# Side-chain changes in a minibinder against a Pseudogulbenkiania HMA domain-containing protein

Target, an HMA domain-containing protein from Pseudogulbenkiania: MEEVVVKLVGHGGQGDERRVATLLTRVPGVAQAEAGLTGGQVRVLFNPHLLTSASLLAVLNNAGFDAVL

Starting minibinder: MKKINYEKIAKRVILKTLGLSTSDDLTVEAISDGDDDDDGFRPREFYINGDVSIVARIPNTDDEDEAEEAIAEAIERAADRLRELFRRR

Here is the predicted structure of the unmutated complex.
């Protein structure tokens, strides 16, 4: 498993971090996602053989979230 | 069919993992998106003290012990962050 922190841009509020965590956890290869300690950030644990961190950003952008690593 | 109480399990696991002797300072909400899955897993959110959410893929199972093992793994992966939030020694 590999870990990455995703930063949400555009100030969507705290509800967006939780929605992002749930959305990403449905992606094959994501084991879990964590929101809370730092606003606008979601920590994602994933299998790098199944997806890349760039794929995570693409999923978020397709869902309408502006996100950076 | 039996119904697994994910909140109760997660609260018990967090108390054990963090070494807390009482649940007076711990609230846990277990939230499911309601989607079924074809691989036997679904995201479950554990919203802790209104501050931290841990969302993990938990097996769809009738076996409470299997569910607890999966929840414990997820909590253990986040234990250092959870300890920071509680600041308990």
């Amino acid at each position: 498993m590999e870990e990455v922190v995703v930063k949400l841009v555009g100030h969507g509020g705290q509800g967006d971090e939780r929605r992002v965590a749930t959305l990403l956890t449905r992606v094959p290869g994501v084991a879990q996602a964590e929101a809370g300690l730092t606003g606008g950030q979601v920590r994602v644990l994933f299998n790098p053989h199944l997806l890349t961190s760039a794929s995570l950003l693409a999923v978020l952008n397709n869902a309408g979230f502006d996100a950076v690593l | 069919m039996k119904k697994i109480n994910y909140e109760k399990i997660a609260k018990r696991v967090i108390l054990k993992t963090l070494g807390l002797s009482t649940s007076d300072d711990l609230t846990v909400e277990a939230i499911s998106d309601g989607d079924d899955d074809d691989d036997g897993f679904r995201p479950r959110e554990f919203y802790i003290n209104g501050d931290v959410s841990i969302v993990a893929r938990i097996p769809n199972t009738d076996d409470e012990d299997e569910a607890e093992e999966a929840i414990a793994e997820a909590i253990e992966r986040a234990a250092d962050r959870l300890r920071e939030l509680f600041r308990r020694r």

All structures here were computed rather than measured, so every effect on binding is a prediction.

## Trial 1: glycine in place of Ala74, serine in place of Ala78

These two changes in the binder's second helix left predicted affinity about level with the starting design, which remained the current lead. Position 74 hydrogen-bonded to the target's Gln32 through its backbone, which glycine preserved. Ala78 had rested against the target's Glu34, whereas serine formed hydrogen bonds to Gln32 and Glu34, with no net benefit for the pair.

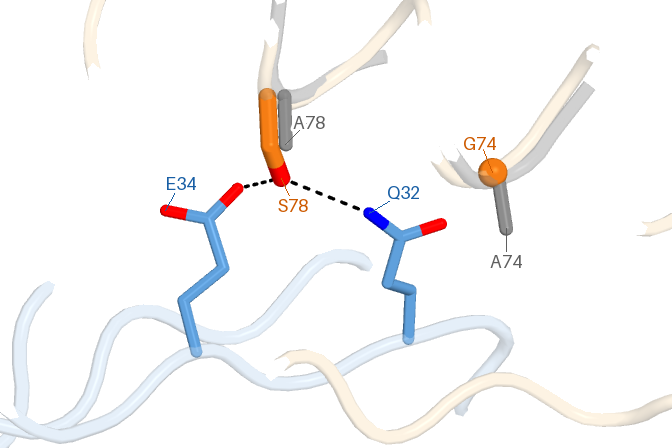
Gly74 and Ser78 by the target's Gln32 and Glu34, with old side chains gray, new ones orange and target residues blue. These views use one predicted model apiece and draw its polar contacts as dashes; the text goes by what most predictions agree on, which may be fewer bonds.

## Trial 2: histidine in place of Pro43

With histidine at this second-strand position, predicted affinity was far lower. Pro43 had lain against Thr25 and Arg26 on a target helix, and the variant yielded no reliable model of the complex. The imidazole ring may have been too large or too polar for the site.

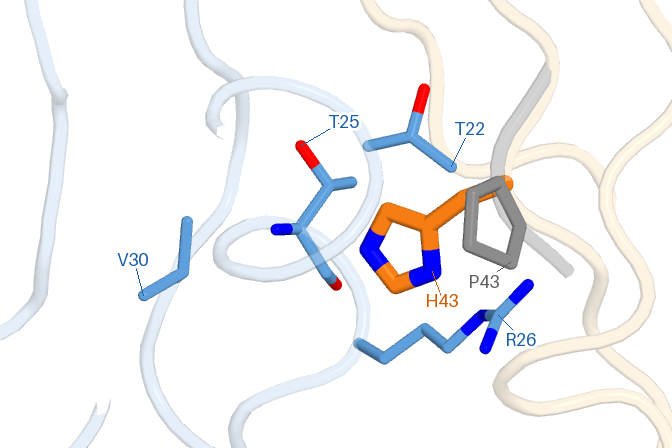
Histidine in place of Pro43, overlaid on the earlier pose near the target's Thr25 and Arg26.

## Trial 3: aspartate in place of Tyr47

Aspartate at this second-strand position scored below the current lead. The tyrosine had leaned on the target's Arg18, which the short carboxylate scarcely reached. Aspartate thus gained no salt bridge, and its charge may have been unwelcome so near the binder's own Glu45.

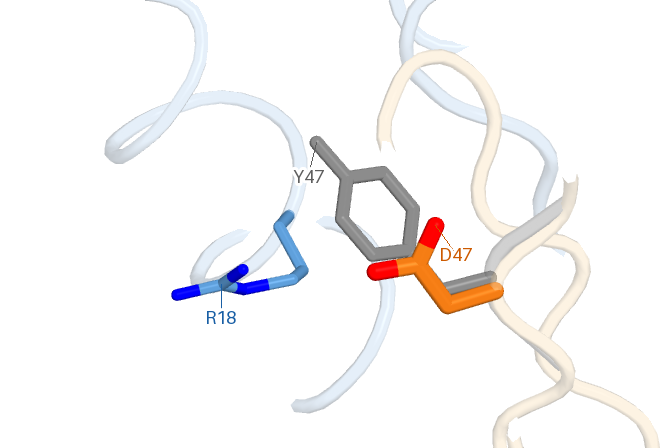
Aspartate in place of Tyr47, with the target's Arg18.

## Trial 4: leucine in place of Val52, lysine in place of Arg57

Predicted affinity was higher after these changes to the binder's third strand, and the variant became the current lead. Arg57 had hydrogen-bonded to the backbone of the target's Thr25. Lysine kept that bond and also reached the backbone of Val27 and Val30, suggesting that its compact ammonium group suited the carbonyls where the target's helix ends.

Leu52, like valine, only grazed the target, though it now reached Leu37, whose backbone gained a hydrogen bond with the binder's Asp51. Neither change was tested alone, so the credit belonged to the pair.

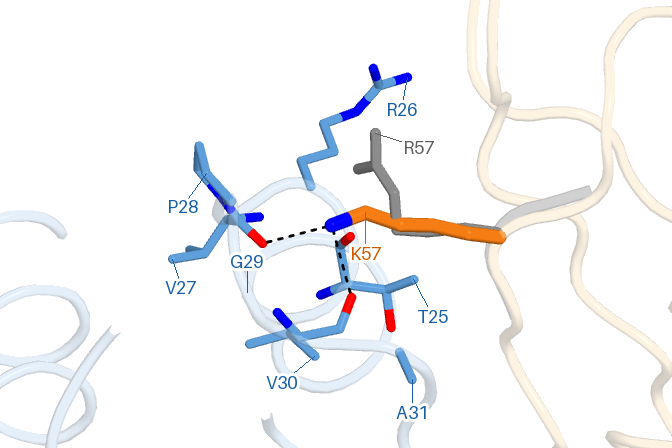
Lysine in place of Arg57, with target residues Thr25 through Ala31.

## Trial 5: glutamate in place of Asp51

Lengthening this third-strand acid made little difference to predicted affinity, and aspartate stayed. Glutamate gave up the hydrogen bond to the backbone of the target's Leu37 and merely brushed that region, implying that the bond contributed little.

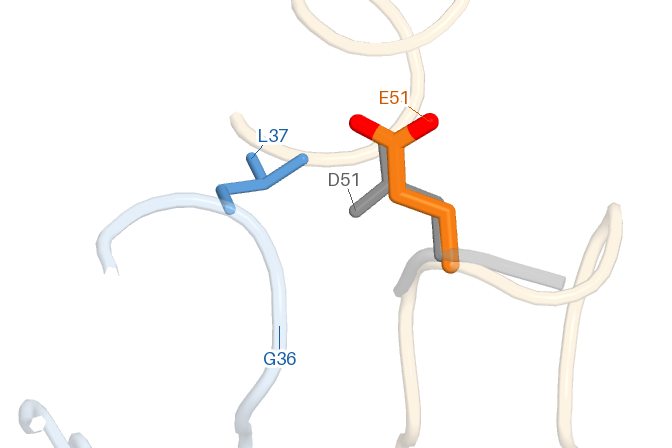
Glutamate in place of Asp51, by the target's Gly36 and Leu37.

## Trial 6: glutamate in place of Arg81

This charge reversal in the second helix scored far below the current lead, and no dependable complex emerged. Arg81 had formed salt bridges with the target's Glu3 and Glu34 while resting against its Leu37 and Arg43. Glutamate presumably turned attraction to those acids into repulsion, which the nearby positive charge of Arg43 could not offset.

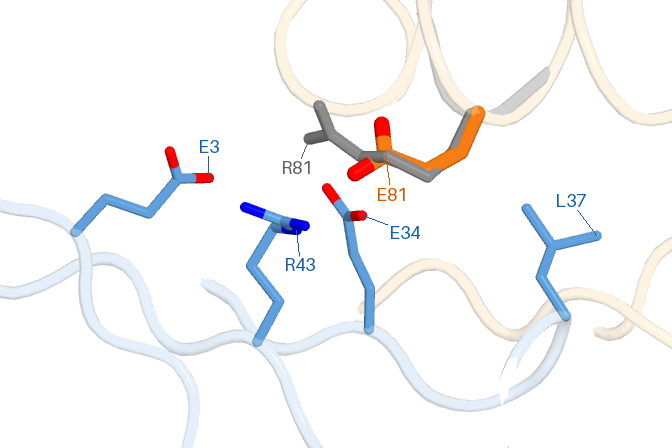
Glutamate in place of Arg81, overlaid on the earlier pose with the target's Glu3, Glu34, Leu37 and Arg43.

## Trial 7: leucine in place of Glu45, lysine in place of Arg88

Together these changes made predicted affinity far lower, leaving the binder's placement uncertain. Glu45, on the second strand, had made a salt bridge with the target's Arg18, while Arg88, at the end of the second helix, had hardly met the target's Leu37. Loss of the salt bridge was the likelier cause, although the trial did not separate the two.

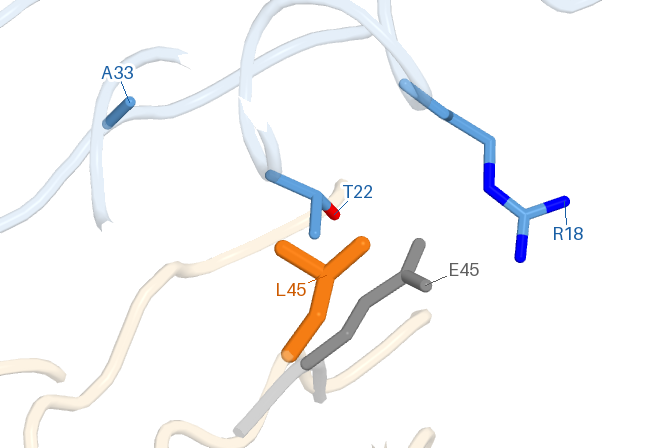
Leucine in place of Glu45, overlaid on the earlier pose near the target's Arg18 and Thr22.

## Trial 8: valine in place of Pro43

Valine scored above the current lead and was carried forward. It lay against the target's Thr25 and Arg26 just as proline had, and some contacts from the binder's Ser53 and Val55 disappeared, so the contacts did not explain the gain. Valine generally suits a β-strand better than proline, and it may have steadied the sheet without the bulk or polarity of histidine.

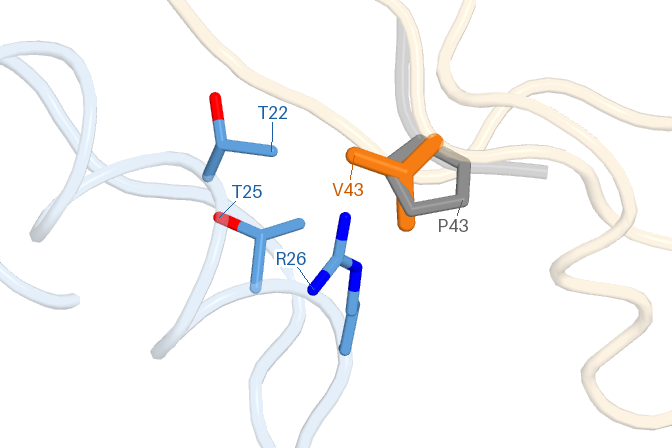
Valine in place of Pro43, with the target's Thr22, Thr25 and Arg26.

## Trial 9: alanine in place of Glu45, isoleucine in place of Lys57

Predicted affinity was far lower for this pair, which could not be placed on the target with confidence. Alanine could not replace the salt bridge to the target's Arg18, and the isoleucine side chain could not donate hydrogen bonds to the backbone of its Thr25, Val27 and Val30. Either loss, or both, could have been responsible.

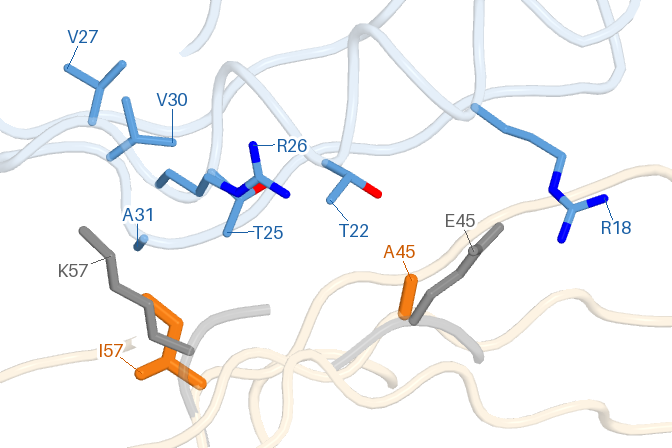
Ala45 and Ile57 overlaid on the earlier pose, with the target's Arg18, Thr25, Val27 and Val30.

## Trial 10: isoleucine in place of Leu52, aspartate in place of Ala78

The variant scored far below the current lead and gave no trustworthy complex. Leu52 had by now settled against the target's Leu37, and Ala78 against its Glu34. Aspartate would have set one carboxylate beside another, a plausible liability where neutral serine had been tolerated, but a cost from isoleucine could not be excluded.

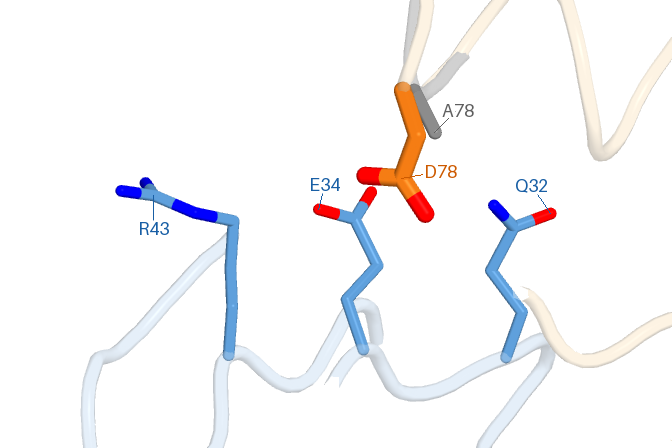
Aspartate in place of Ala78, overlaid on the earlier pose with the target's Gln32, Glu34 and Arg43.

## Trial 11: lysine in place of Glu45

On its own, this change made predicted affinity far lower, with no well-defined binding arrangement. It removed the salt bridge and brought a positive charge toward the target's Arg18. The trial showed that position 45 mattered in itself, without distinguishing lost attraction from added repulsion.

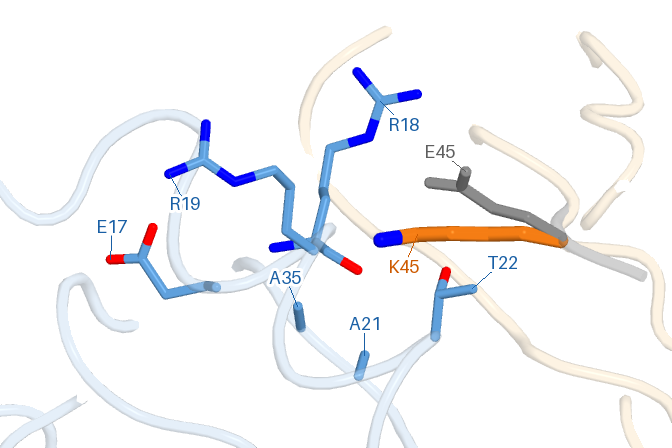
Lysine in place of Glu45, overlaid on the earlier pose near the target's Arg18, Arg19 and Thr22.

## Trial 12: glycine in place of Asp36, arginine in place of Glu45

Here the design scored far below the current lead, and its placement was unreliable. Asp36, in a binder loop, had made no consistent contact with the target. Suspicion therefore fell on position 45, since every variant lacking the acid opposite the target's Arg18 had fared similarly, whether the replacement was nonpolar or basic.

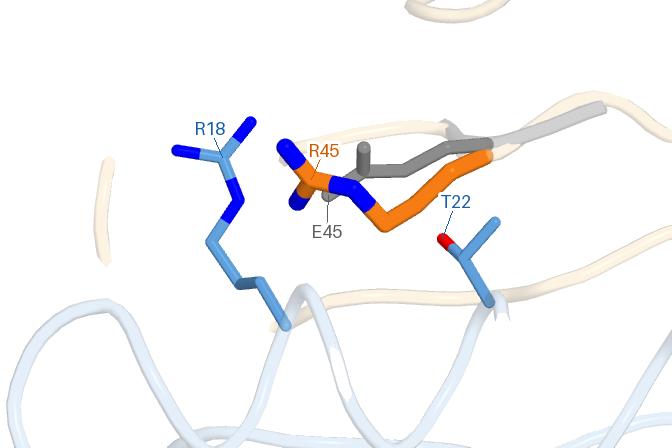
Arginine in place of Glu45, overlaid on the earlier pose with the target's Arg18 and Thr22.

## Trial 13: glutamate in place of Asp51

Repeated on the lead carrying Val43, this change left predicted affinity essentially unchanged and was not kept. The hydrogen bond to the target's Leu37 backbone again disappeared, and the binder's Ser53 stopped resting on the target's Ala35. Both contacts appeared dispensable.

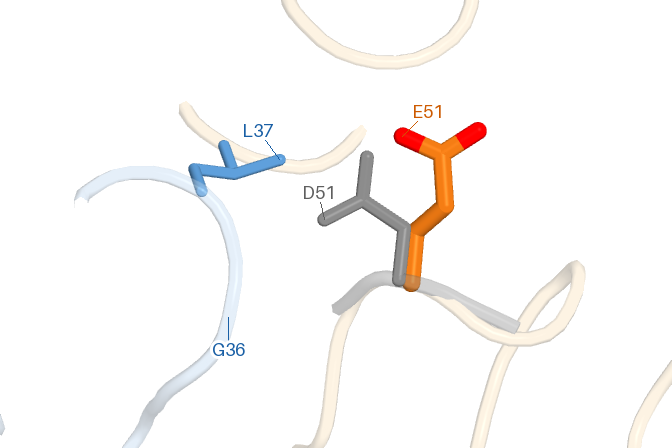
Glutamate in place of Asp51, beside the target's Gly36 and Leu37.

## Trial 14: tyrosine in place of Ile31, leucine in place of Tyr47

The pair scored level with the current lead and was set aside. On the binder's first strand, Tyr31 only skimmed the target's Arg18, as isoleucine had. Leu47 took over the tyrosine's contact with that arginine, suggesting that an aromatic ring was not required there.

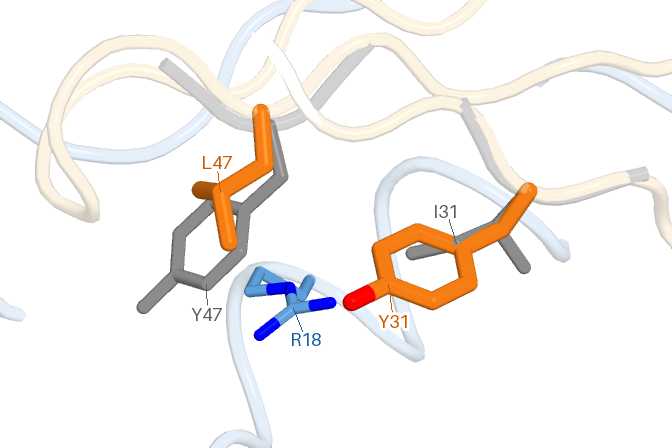
Tyr31 and Leu47 with the target's Arg18.

## Trial 15: alanine in place of Ser53

Removing this third-strand hydroxyl had no clear effect on predicted affinity, so serine remained. Alanine no longer nestled against the target's Ala35 but kept the main-chain hydrogen bond to it. Strand pairing, which does not use the hydroxyl, seemed to be this position's main role.

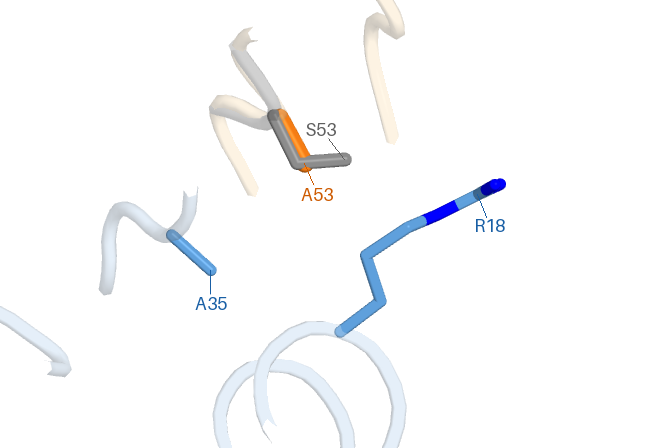
Alanine in place of Ser53, with the target's Arg18 and Ala35.

## Trial 16: tryptophan in place of Tyr47

Tryptophan scored about the same as the current lead and was not adopted. The larger ring lay against the target's Arg18 as tyrosine had. Other contacts shifted in both directions, including loss of the salt bridge between the binder's Arg81 and the target's Glu3, and the extra aromatic surface brought no evident advantage.

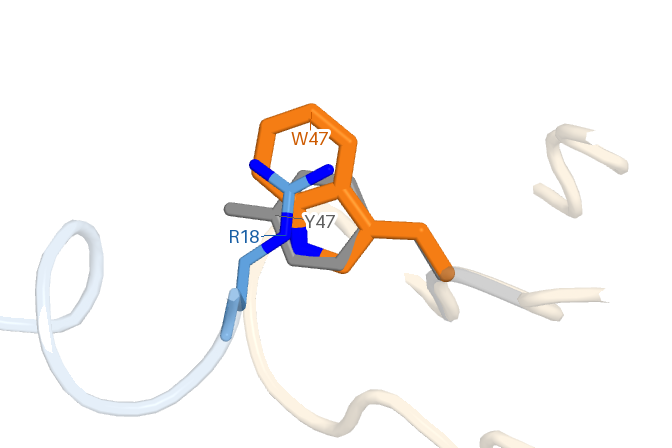
Tryptophan in place of Tyr47, with the target's Arg18.

## Trial 17: valine in place of Asp36, threonine in place of Ala56

These changes gave higher predicted affinity and a new current lead. Ala56, on the third strand, had made only glancing contact. Threonine hydrogen-bonded to the backbone of the target's Ala31 and to Gln32, against which it also packed. The binder's Ile54 settled onto the target's Gln32 and Glu34, while its Lys57 lost a main-chain bond to Ala31 and its Arg81 lost the bridge to Glu3.

Threonine combines a strand-favoring shape with a hydroxyl, which plausibly suited this polar edge. Val36 stayed clear of the target, but an indirect effect, such as trimming the charge of an acidic loop, remained possible.

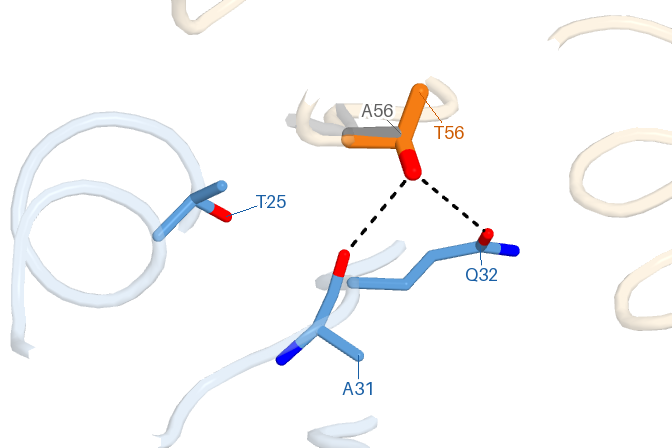
Threonine in place of Ala56, with the target's Thr25, Ala31 and Gln32.

## Trial 18: valine in place of Tyr47

Predicted affinity held steady with valine, and tyrosine stayed. Valine scarcely reached the target's Arg18, although the binder's Ser53 moved into contact with it. Because aspartate had been equally distant, its penalty probably reflected its charge or poor fit to a strand more than lost packing.

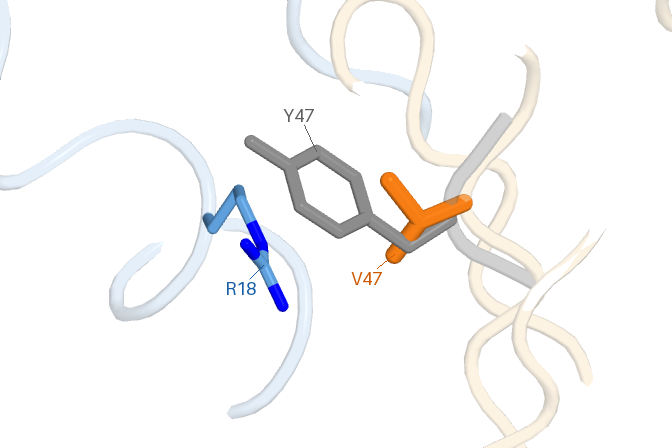
Valine in place of Tyr47, with the target's Arg18.

## Trial 19: methionine in place of Asp51, lysine in place of Arg77

This variant scored on a par with the current lead and did not replace it. Met51 still lay against the target's Leu37 but lacked the hydrogen bond. In the second helix, Lys77 kept arginine's packing against the target's Gln32 and Leu45 while losing the hydrogen bonds to its Gln32 and Arg43. Packing appeared sufficient at both positions.

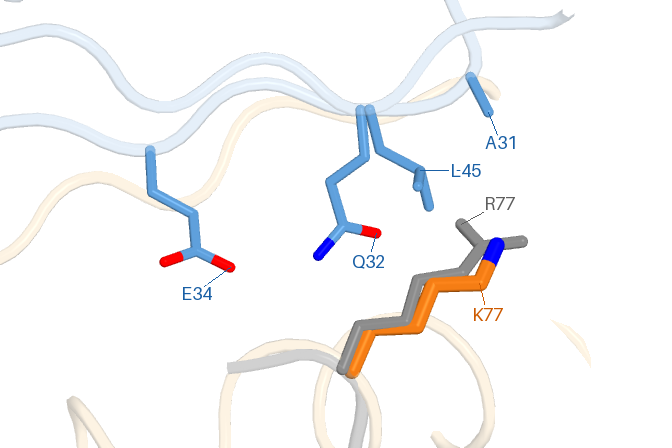
Lysine in place of Arg77, with the target's Gln32, Glu34 and Leu45.

## The final design and what the target favors

The best design came from trial 17 and carried Val36, Val43, Leu52, Thr56 and Lys57. Its predicted affinity was far higher than at the start, and its interface was modeled with confidence.

Final sequence: MKKINYEKIAKRVILKTLGLSTSDDLTVEAISDGDVDDDGFRVREFYINGDLSIVTKIPNTDDEDEAEEAIAEAIERAADRLRELFRRR

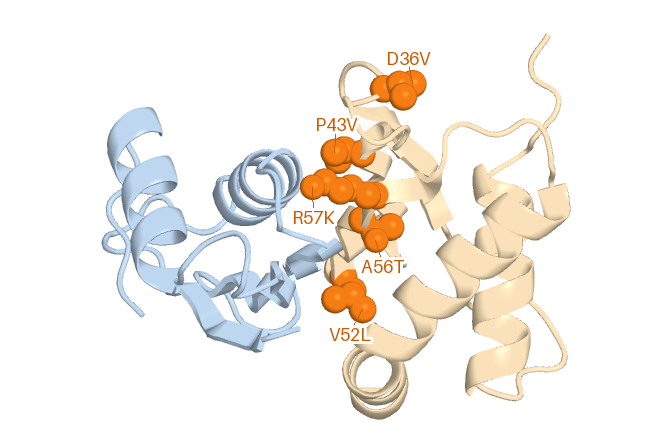
The whole final complex, with the target pale blue, the binder pale orange and side chains that differ from the start as orange spheres.

The predictions favored a binder whose third strand paired with the target's, Ser53 and Val55 bonding through their backbones to the target's Ala35 and Ala33. Around that pairing, they favored glutamate at binder position 45 facing the target's Arg18, arginine at 81 facing its Glu34, and a compact nonpolar valine at 43 against its Thr25 and Arg26.

Lysine at binder position 57, bonding to the backbone at the end of the target's helix, and threonine at 56, beside the target's Gln32, were also favored, though they arrived together with Leu52 and Val36 respectively. Position 47 accepted varied uncharged side chains, and positions 51, 53 and 77 tolerated the replacements tried.

The predictions argued against replacing the binder's Glu45, an acid at 81 or 47, and histidine at 43. Less certainly, because other changes accompanied them, they also disfavored an acid at 78 and a nonpolar side chain at 57.